Target: Histidine kinase/HSP90-like ATPase domain-containing protein, a bacterial sequence that may be one domain of a longer protein: MTRHNHISLLPSLRERLRRDSAVPVSPSSSGMGVLLSYTGLVDGDMIAHLVQLAERALHHSPRTRKEVKRATFVLIEAIQNVLHHGHIDDRGDITLYLTLENTPLGYQLHCGNLMEEDTAAQLTERIGELNNLSHSELRKAYIDALCQGGQDVRFGNAGLGLISMAKRTAGPIEFESVPHESGLRMVTLTATIQG
Starting binder, a nanobody numbered sequentially along the chain shown, not by an antibody scheme: EVQLQESGGGLVQAGGSLRLSCAASGRGVPIYNMGWFRQAPGKEREFVAEITAFGDDTYYADSVKGRFTISRDNAKNTVYLQMNSLKPEDTAVYYCAAHLLLRRSTRYWGQGTQVTVSS

Predicted complex (target, then binder):
């Protein structure tokens, strides 16, 4: 049993789909534990606010500047993944469930959202493939993706975000997809960042 | 909106060196992965080099590895491509590209600068 947090998230995510207002959580003064917790709408403006809050919280934690930069990269890429692949509800909105935590093993990011079944299956397969690549293979995959996107924006940065996360994540990126009552998938991405 | 201004192109003899610059301007936090692509006549635009937003990593096409070096000065929002040991095959229009991390679905391109390497 490797995903008990995944199961406990399902009821809370269903409640949040009622469009309850969410309030970003300030980090503790000690810098350990939950640094940022956000549940709510996500769009281009919200990403900037979340990154700003996260950077403040990360700088108050007892970790290196390199770890802070890596965590910031992974945070941005994870939220962008939700914006590009997340389910758009009847109001035209995408809901994000985000937790950034400072743990003894490193920074840990949890990112949840609803997703269409076919998209969740594609991401599950792609993340699995990336988790099997060596560091040098991830670098090659990144360059190959850049070359494919260099001439036409419409064929652009497919997969660059996931490769970037994989390069910066300690161990495998954890990605879970379970059935949701709506007929969609509830997906949860978990990444650990170490220096 | 990000605007990219390229400079440093020109004519150089084989074996010579050039340094390209690309200055980025626009509103917001200057968090861009930035790099260079090139396009020779009759060929597809190809990747040359990229440096990440925080400068923590660099990438090079195999054809330029060891000869070209990408660097950045974030105080000036400028990326440099130092091109050494130039070959006639390096002749191309060189384009600066930027991927804004907070709006990464959009890639911005400069207007291009000509590099011509004579034998």
């Amino acid at each position: 049993m490797t995903r008990h947090n995944h199961i406990s998230l399902l009821p809370s995510l269903r409640e949040r789909l009622r469009r309850d207002s969410a309030v970003p959580v300030s980090p503790s003064s000690s810098g350990m534990g939950v640094l940022l917790s956000y549940t709510g709408l996500v769009d281009g403006d919200m990403i900037a606010h979340l990154v700003q809050l996260a950077e403040r919280a990360l700088h108050h934690s007892p970790r290196t500047r390199k770890e802070v930069k890596r965590a910031t990269f992974v945070l941005i890429e994870a939220i962008q993944n939700v914006l590009h692949h997340g389910h758009i509800d009847d109001r035209g909105d995408i809901t994000l469930y985000l937790t950034l935590e400072n743990t003894p093993l490193g920074y840990q990011l949890h990112c949840g959202n609803l997703m269409e079944e076919d998209t969740a299956a594609q991401l599950t397969e792609r993340i699995g493939e990336l988790n099997n690549l060596s560091h040098s293979e991830l670098r090659k995959a990144y360059i190959d993706a850049l070359c494919q996107g260099g001439q036409d924006v419409r064929f652009g940065n497919a997969g660059l975000g996931l490769i970037s996360m994989a390069k910066r994540t300690a161990g495998p990126i954890e990605f879970e997809s379970v059935p949701h009552e709506s007929g969609l998938r509830m997906v949860t991405l978990t990444a650990t960042i170490q220096g | 909106e990000v605007q990219l201004q390229e400079s440093g192109g020109g004519l150089v003899q084989a074996g010579g060196s050039l340094r390209l610059s690309c200055a980025a301007s626009g509103r917001g936090v200057p968090i861009y992965n930035m790099g260079w692509f090139r396009q020779a006549p009759g060929k597809e635009r190809e990747f040359v080099a990229e440096i990440t937003a925080f400068g923590d990593d660099t990438y090079y096409a195999d054809s330029v590895k060891g000869r070209f070096t990408i660097s950045r000065d974030n105080a000036k929002n400028t990326v440099y491509l130092q091109m050494n040991s130039l070959k006639p095959e390096d002749t191309a229009v060189y384009y600066c590209a930027a991927h804004l991390l907070l709006r990464r679905s959009t890639r911005y391109w400069g207007q291009g600068t000509q590099v011509t390497v004579s034998s």

Every structure and every binding outcome described here came from a structure prediction model; none was measured in a laboratory.

So here's the deal with the E50I variant: it was predicted to bind the target far worse than the starting design, which served as the first reference. Glu50 sits in CDR2, where it hydrogen-bonded to the target's Tyr142 and packed against Tyr142 and Leu146. With isoleucine there, the model settled on no reliable placement, so no new contacts could be read. Isoleucine has neither the charge nor the polar group of glutamate, which probably mattered beside Tyr142. The reference was kept.

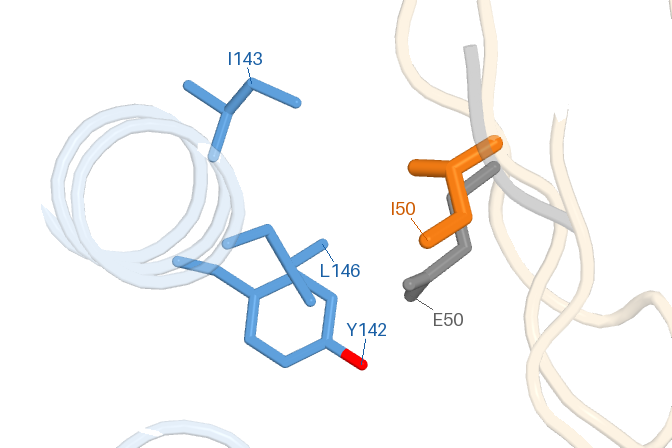
E50I in close-up, with the old side chain in gray, the new one in orange, and the target's Tyr142, Ile143 and Leu146 in blue. The close-ups each come from a single predicted structure, whose polar contacts are dashed; a bond that most other predictions lack is treated as absent in the text.

Basically, E50V pushed predicted binding sharply downward. The mutation replaced the same CDR2 glutamate, and with it the hydrogen bond to the target's Tyr142 and the packing on Tyr142 and Leu146. Again the model gave no placement it could trust. Valine is smaller than isoleucine but equally unable to offer a charge or a side-chain hydrogen bond, so the same inference applied. The starting design remained the reference.

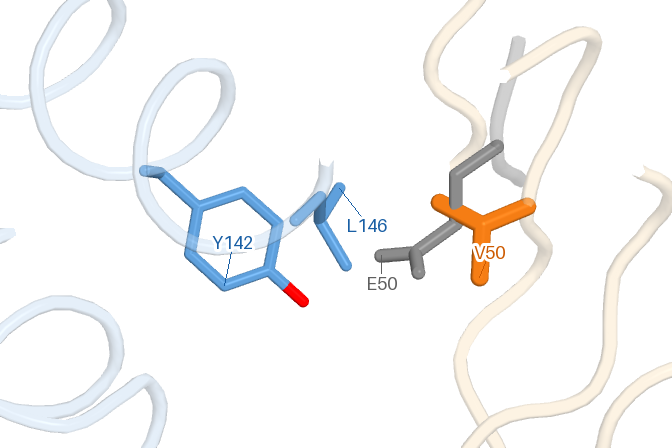
E50V in close-up, beside the target's Tyr142 and Leu146.

Predicted affinity for the target after N33H: reduced. Asn33, in CDR1, made only slight contact with the target's Phe73 and Tyr142. The histidine packed more firmly against Phe73, which on paper looks like a gain. The contacts therefore did not explain the drop, and this candidate is a reminder that an added contact need not mean a better predicted complex. Asn33 stayed in the reference.

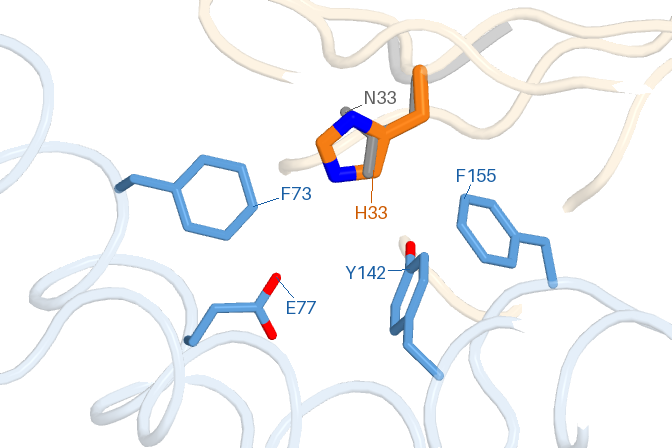
N33H in close-up, with the target's Phe73, Glu77, Tyr142 and Phe155.

With D57G, R104Y and S105T made together, the overall complex was modelled as far more loosely bound. In the reference, Asp57 of CDR2 formed salt bridges with the target's Arg139 and Lys167. In CDR3, Arg104 formed one with Glu77 and packed on Gln80, while Ser105 lightly touched His84. The new side chains had no dependable placement. Glycine and tyrosine cannot replace the lost charges, a likely part of the problem, but the three mutations were not separated. None was carried forward.

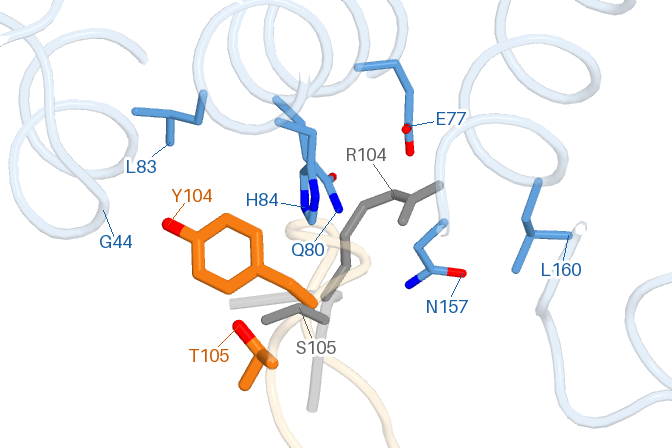
R104Y and S105T in close-up, with the target's Glu77, Gln80, His84 and Asn157 among the residues drawn.

So here's the deal with the D57T, T58L and R107S variant: it was predicted to bind the target far worse. Asp57 had its salt bridges to the target's Arg139 and Lys167; next to it in CDR2, Thr58 used its backbone to hydrogen-bond to Arg139. In CDR3, the side chain of Arg107 hydrogen-bonded to the backbone of the target's Gly149. No trustworthy pose emerged for the triple mutant. Threonine is uncharged and could not keep Asp57's salt bridges, which may have contributed, though the blame cannot be divided. The reference did not change.

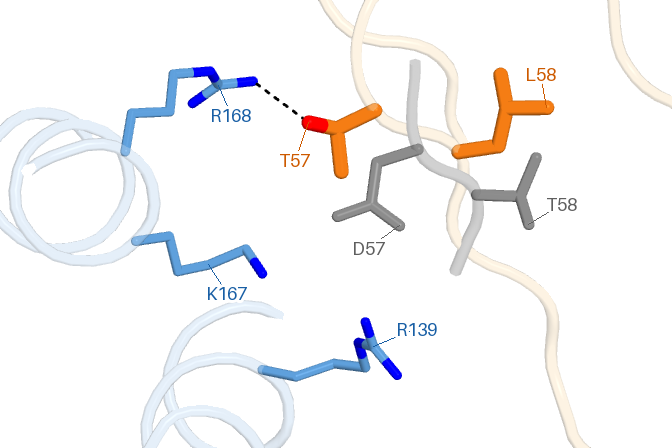
D57T and T58L in close-up, near the target's Arg139, Lys167 and Arg168.

Basically, H99R pushed predicted binding upward. His99, in CDR3, had made only a glancing contact with the target's Asn157. The arginine hydrogen-bonded to Tyr142 and packed on Leu160, while Glu50 lost its packing on Tyr142 but kept its hydrogen bond there. Arginine's longer side chain probably let it reach partners that histidine did not. H99R was carried forward, and the design containing it became the new reference.

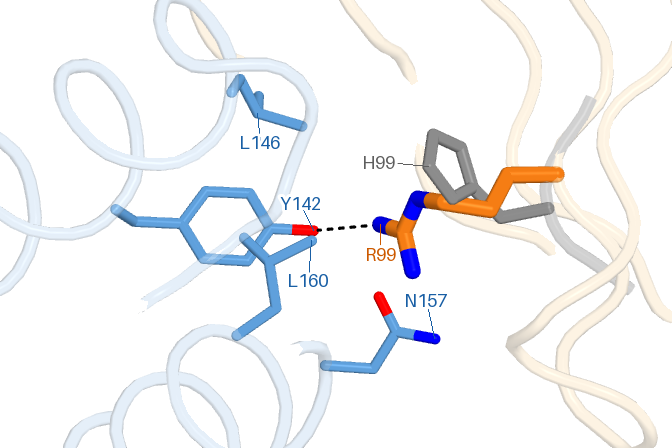
H99R in close-up, with the target's Tyr142, Leu146, Asn157 and Leu160.

Predicted affinity for the target after T52K: strongly reduced. Thr52 lies in CDR2 and packed against the target's Phe73. With lysine in its place, the model found no convincing pose, so there were no new contacts to compare. The neighboring CDR2 residues faced the target's Lys69 and Arg168, so another positive charge was probably unwelcome there. Thr52 was retained in the reference.

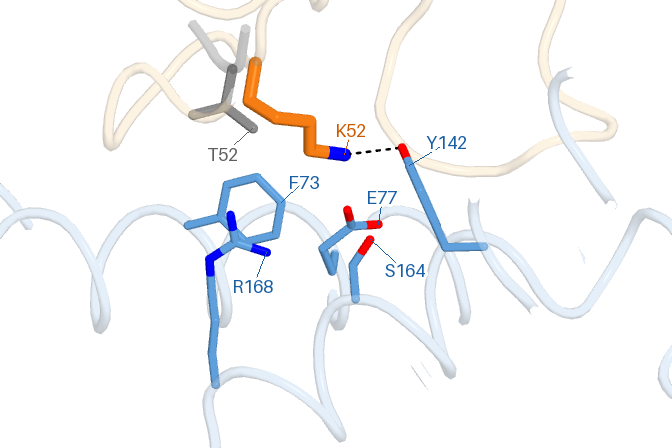
T52K in close-up, with the target's Phe73, Glu77, Tyr142, Ser164 and Arg168.

With R104I, the overall complex was modelled as more loosely bound. In the current reference, CDR3's Arg104 formed a salt bridge with the target's Glu77, packed on Gln80 and Asn157, and hydrogen-bonded to the backbone of Asn157. The isoleucine packed on Gln80 and Leu160 instead, and nearby Leu102 lost its packing on Ala48. A bulky hydrophobic side chain was probably a poor match for these mostly polar surroundings. The mutation was dropped.

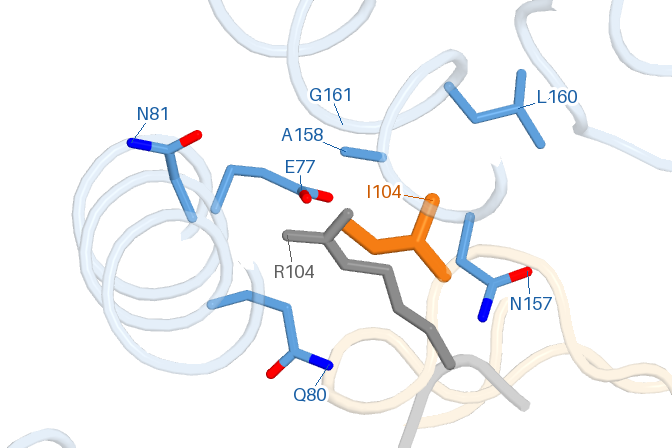
R104I in close-up, with the target's Glu77, Gln80, Asn157 and Leu160 among the residues drawn.

So here's the deal with the L102I variant: it was predicted to bind the target about the same. Leu102, in CDR3, packed on the target's Ile47, Ala48 and Ile76, and its backbone hydrogen-bonded to Gln80. The isoleucine kept the packing on Ile47 and Ala48 but lost the other two contacts. Because the two side chains are similar in size and both hydrophobic, the swap was probably a mild one. With no predicted gain, the reference kept Leu102.

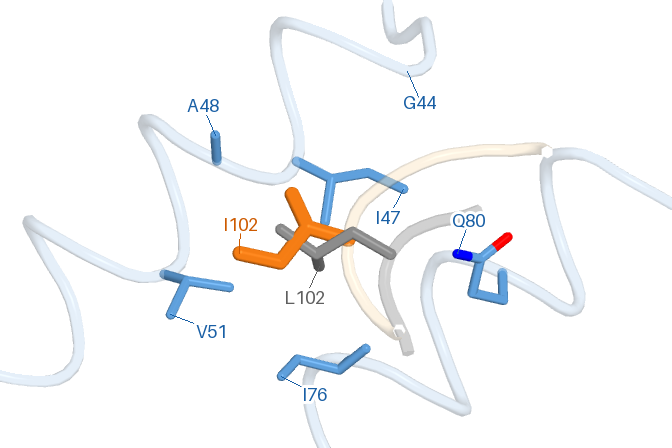
L102I in close-up, with the target's Ile47, Ala48, Ile76 and Gln80 among the residues drawn.

Basically, L101F pushed predicted binding sharply downward. Leu101 of CDR3 packed on the target's Phe73 and Ile76. The phenylalanine packed on Glu77 and Gln80 instead, and the binder shifted in its modelled pose. Elsewhere, Phe54 lost its packing on Phe73, and Leu102 lost its packing on Ala48 and Ile76. The larger aromatic ring probably did not fit where leucine had, at a cost to neighboring hydrophobic contacts. Leu101 stayed.

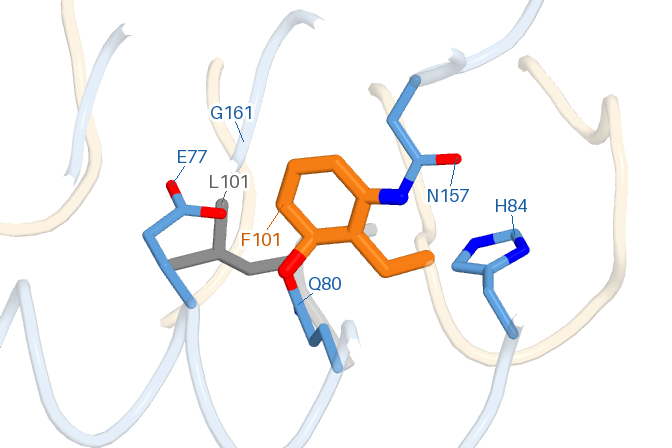
L101F in close-up, with the old binder laid onto the new pose and the target's Glu77, Gln80, His84, Asn157 and Gly161 drawn.

Predicted affinity for the target after R104G: improved. This mutation removed the side chain behind the salt bridge to the target's Glu77, the packing on Gln80 and Asn157, and the hydrogen bond to the backbone of Asn157. Glycine made only a slight contact with Gln80, and Arg99 lost its packing on Leu160. The contact list does not explain the gain; it suggests only that Arg104's interactions were worth less than they appeared. R104G joined H99R in the new reference.

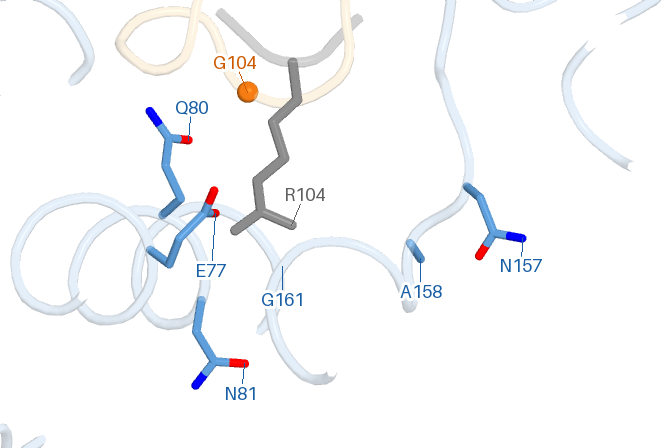
R104G in close-up, with the target's Glu77, Gln80, Asn81 and Asn157 among the residues drawn.

With D57E, L102N and G104Q combined, the overall complex was modelled as more loosely bound. Glu57 formed salt bridges with the target's Lys167 and Arg168 and packed on Arg168, but lost Asp57's link to Arg139. Asn102 kept the backbone hydrogen bond to Gln80 but not leucine's packing on Ile47, Ala48 and Ile76. Gln104 merely grazed His84. Arg99 gained a salt bridge with Glu77, while Leu101 lost its packing on Phe73 and its backbone hydrogen bond to Gln80. Polar asparagine probably suited the hydrophobic patch poorly, but the mutations were not tested apart. All three were set aside.

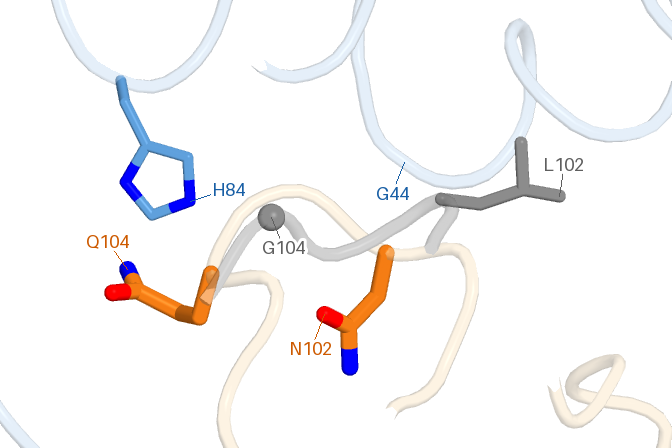
L102N and G104Q in close-up, with the old binder laid onto the new pose and the target's Gly44 and His84 drawn.

So here's the deal with the E50Q variant: it was predicted to bind the target far worse. Yet Gln50 kept both the hydrogen bond to the target's Tyr142 and the packing on Leu146 that Glu50 had in the reference. The one listed loss was elsewhere, where CDR1's Ile31 no longer packed on Ile76. The contacts hardly account for so large a drop. Glutamine does lack glutamate's negative charge, as do isoleucine and valine, so that charge may be what this position needs. Glu50 was kept.

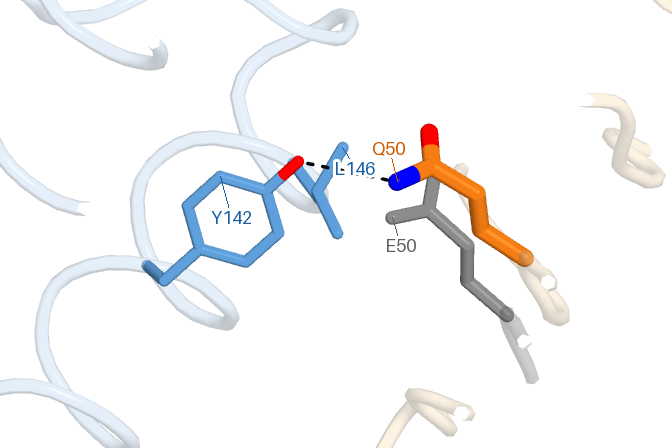
E50Q in close-up, beside the target's Tyr142 and Leu146.

Basically, D56T pushed predicted binding sharply downward. Asp56, in CDR2, formed a salt bridge with the target's Arg168; the threonine had no lasting contact with the target. Neighboring Asp57 picked up Arg168 but gave up Arg139, and packing was lost between Ile31 and the target's Ile76 and between Phe54 and the target's Phe73. Uncharged threonine could not hold Arg168 as aspartate had, a probable reason for the decline. The reference was unchanged.

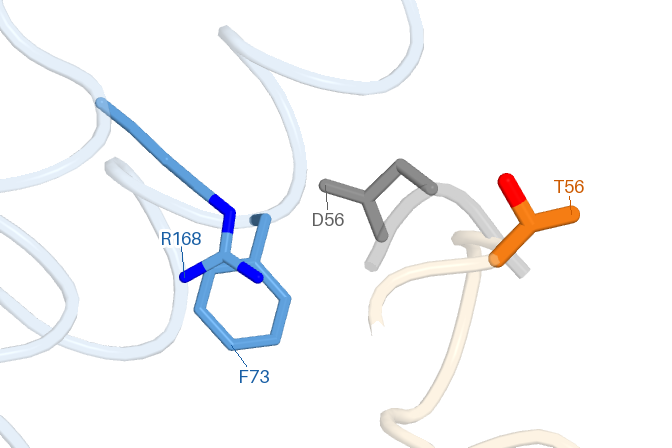
D56T in close-up, with the target's Phe73 and Arg168.

Predicted affinity for the target after I31Y, F54L and G55D together: improved. In CDR1, Ile31 had packed on the target's Ile76; Tyr31 kept that contact, added packing on Val51 and hydrogen-bonded to Glu55. In CDR2, Leu54 still packed on Thr72 and Phe73 but lost Phe54's contact with Lys69. Asp55, where glycine had made no lasting contact, formed a salt bridge with Arg168. That replaced Asp56's own bridge to Arg168, and Thr52 gained a hydrogen bond to the same residue. The added polar and charged contacts probably helped, though no single mutation can take the credit. All three were carried forward.

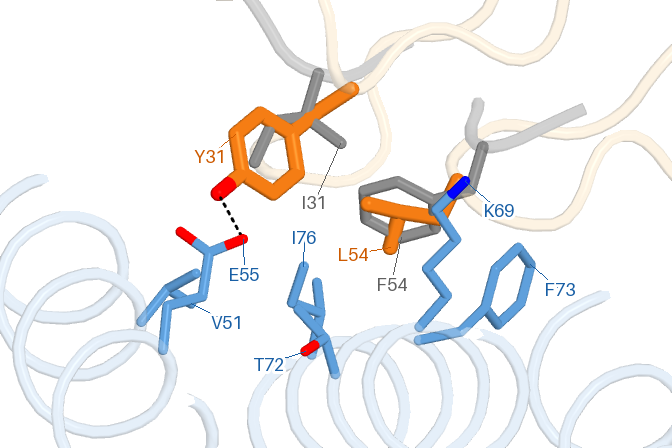
F54L and I31Y in close-up, with the target's Val51, Glu55, Lys69, Thr72, Phe73 and Ile76.

The best design overall was this last reference, carrying I31Y, F54L, G55D, H99R and R104G. It was predicted to bind far better than the starting design, with a confidently modelled interface.

Final binder: EVQLQESGGGLVQAGGSLRLSCAASGRGVPYYNMGWFRQAPGKEREFVAEITALDDDTYYADSVKGRFTISRDNAKNTVYLQMNSLKPEDTAVYYCAARLLLRGSTRYWGQGTQVTVSS

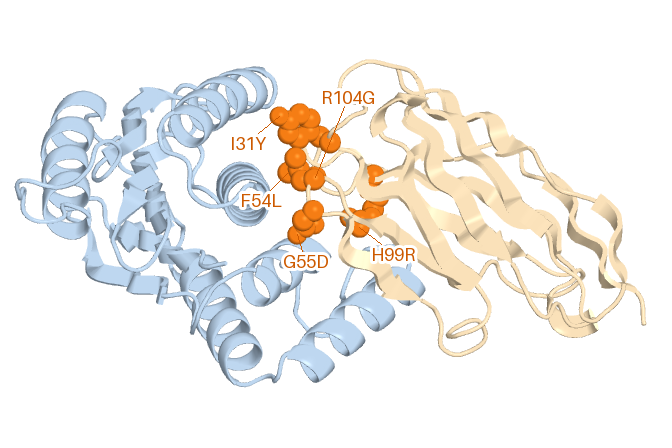
The whole final complex, with the target in pale blue, the binder in pale orange, and the side chains that differ from the start shown as orange spheres.

For this target, the predictions favored a binder that matches charge with charge and keeps compact hydrophobic side chains in the hydrophobic patch. Position 50 called for glutamate: isoleucine, valine and even glutamine were all predicted far worse. Acidic side chains in CDR2 suited the target's Arg139, Lys167 and Arg168. Asp56 did not tolerate threonine in the design where it was tried, and Asp57 appeared valuable, though it was changed only alongside other residues. Asp55 came in with a favorable group. A lysine at position 52 is best avoided.

In CDR3, position 101 favored leucine over bulkier phenylalanine. Position 102 accepted leucine or isoleucine against Ile47 and Ala48, while asparagine appeared only in a weaker combination. Arg99 was favored for reaching Tyr142 and Leu160. At position 104, glycine was favored over arginine, and isoleucine was worse than arginine, so a visible salt bridge is not always worth keeping. In CDR1, Asn33 was better left alone, and Tyr31 looked promising as part of its group.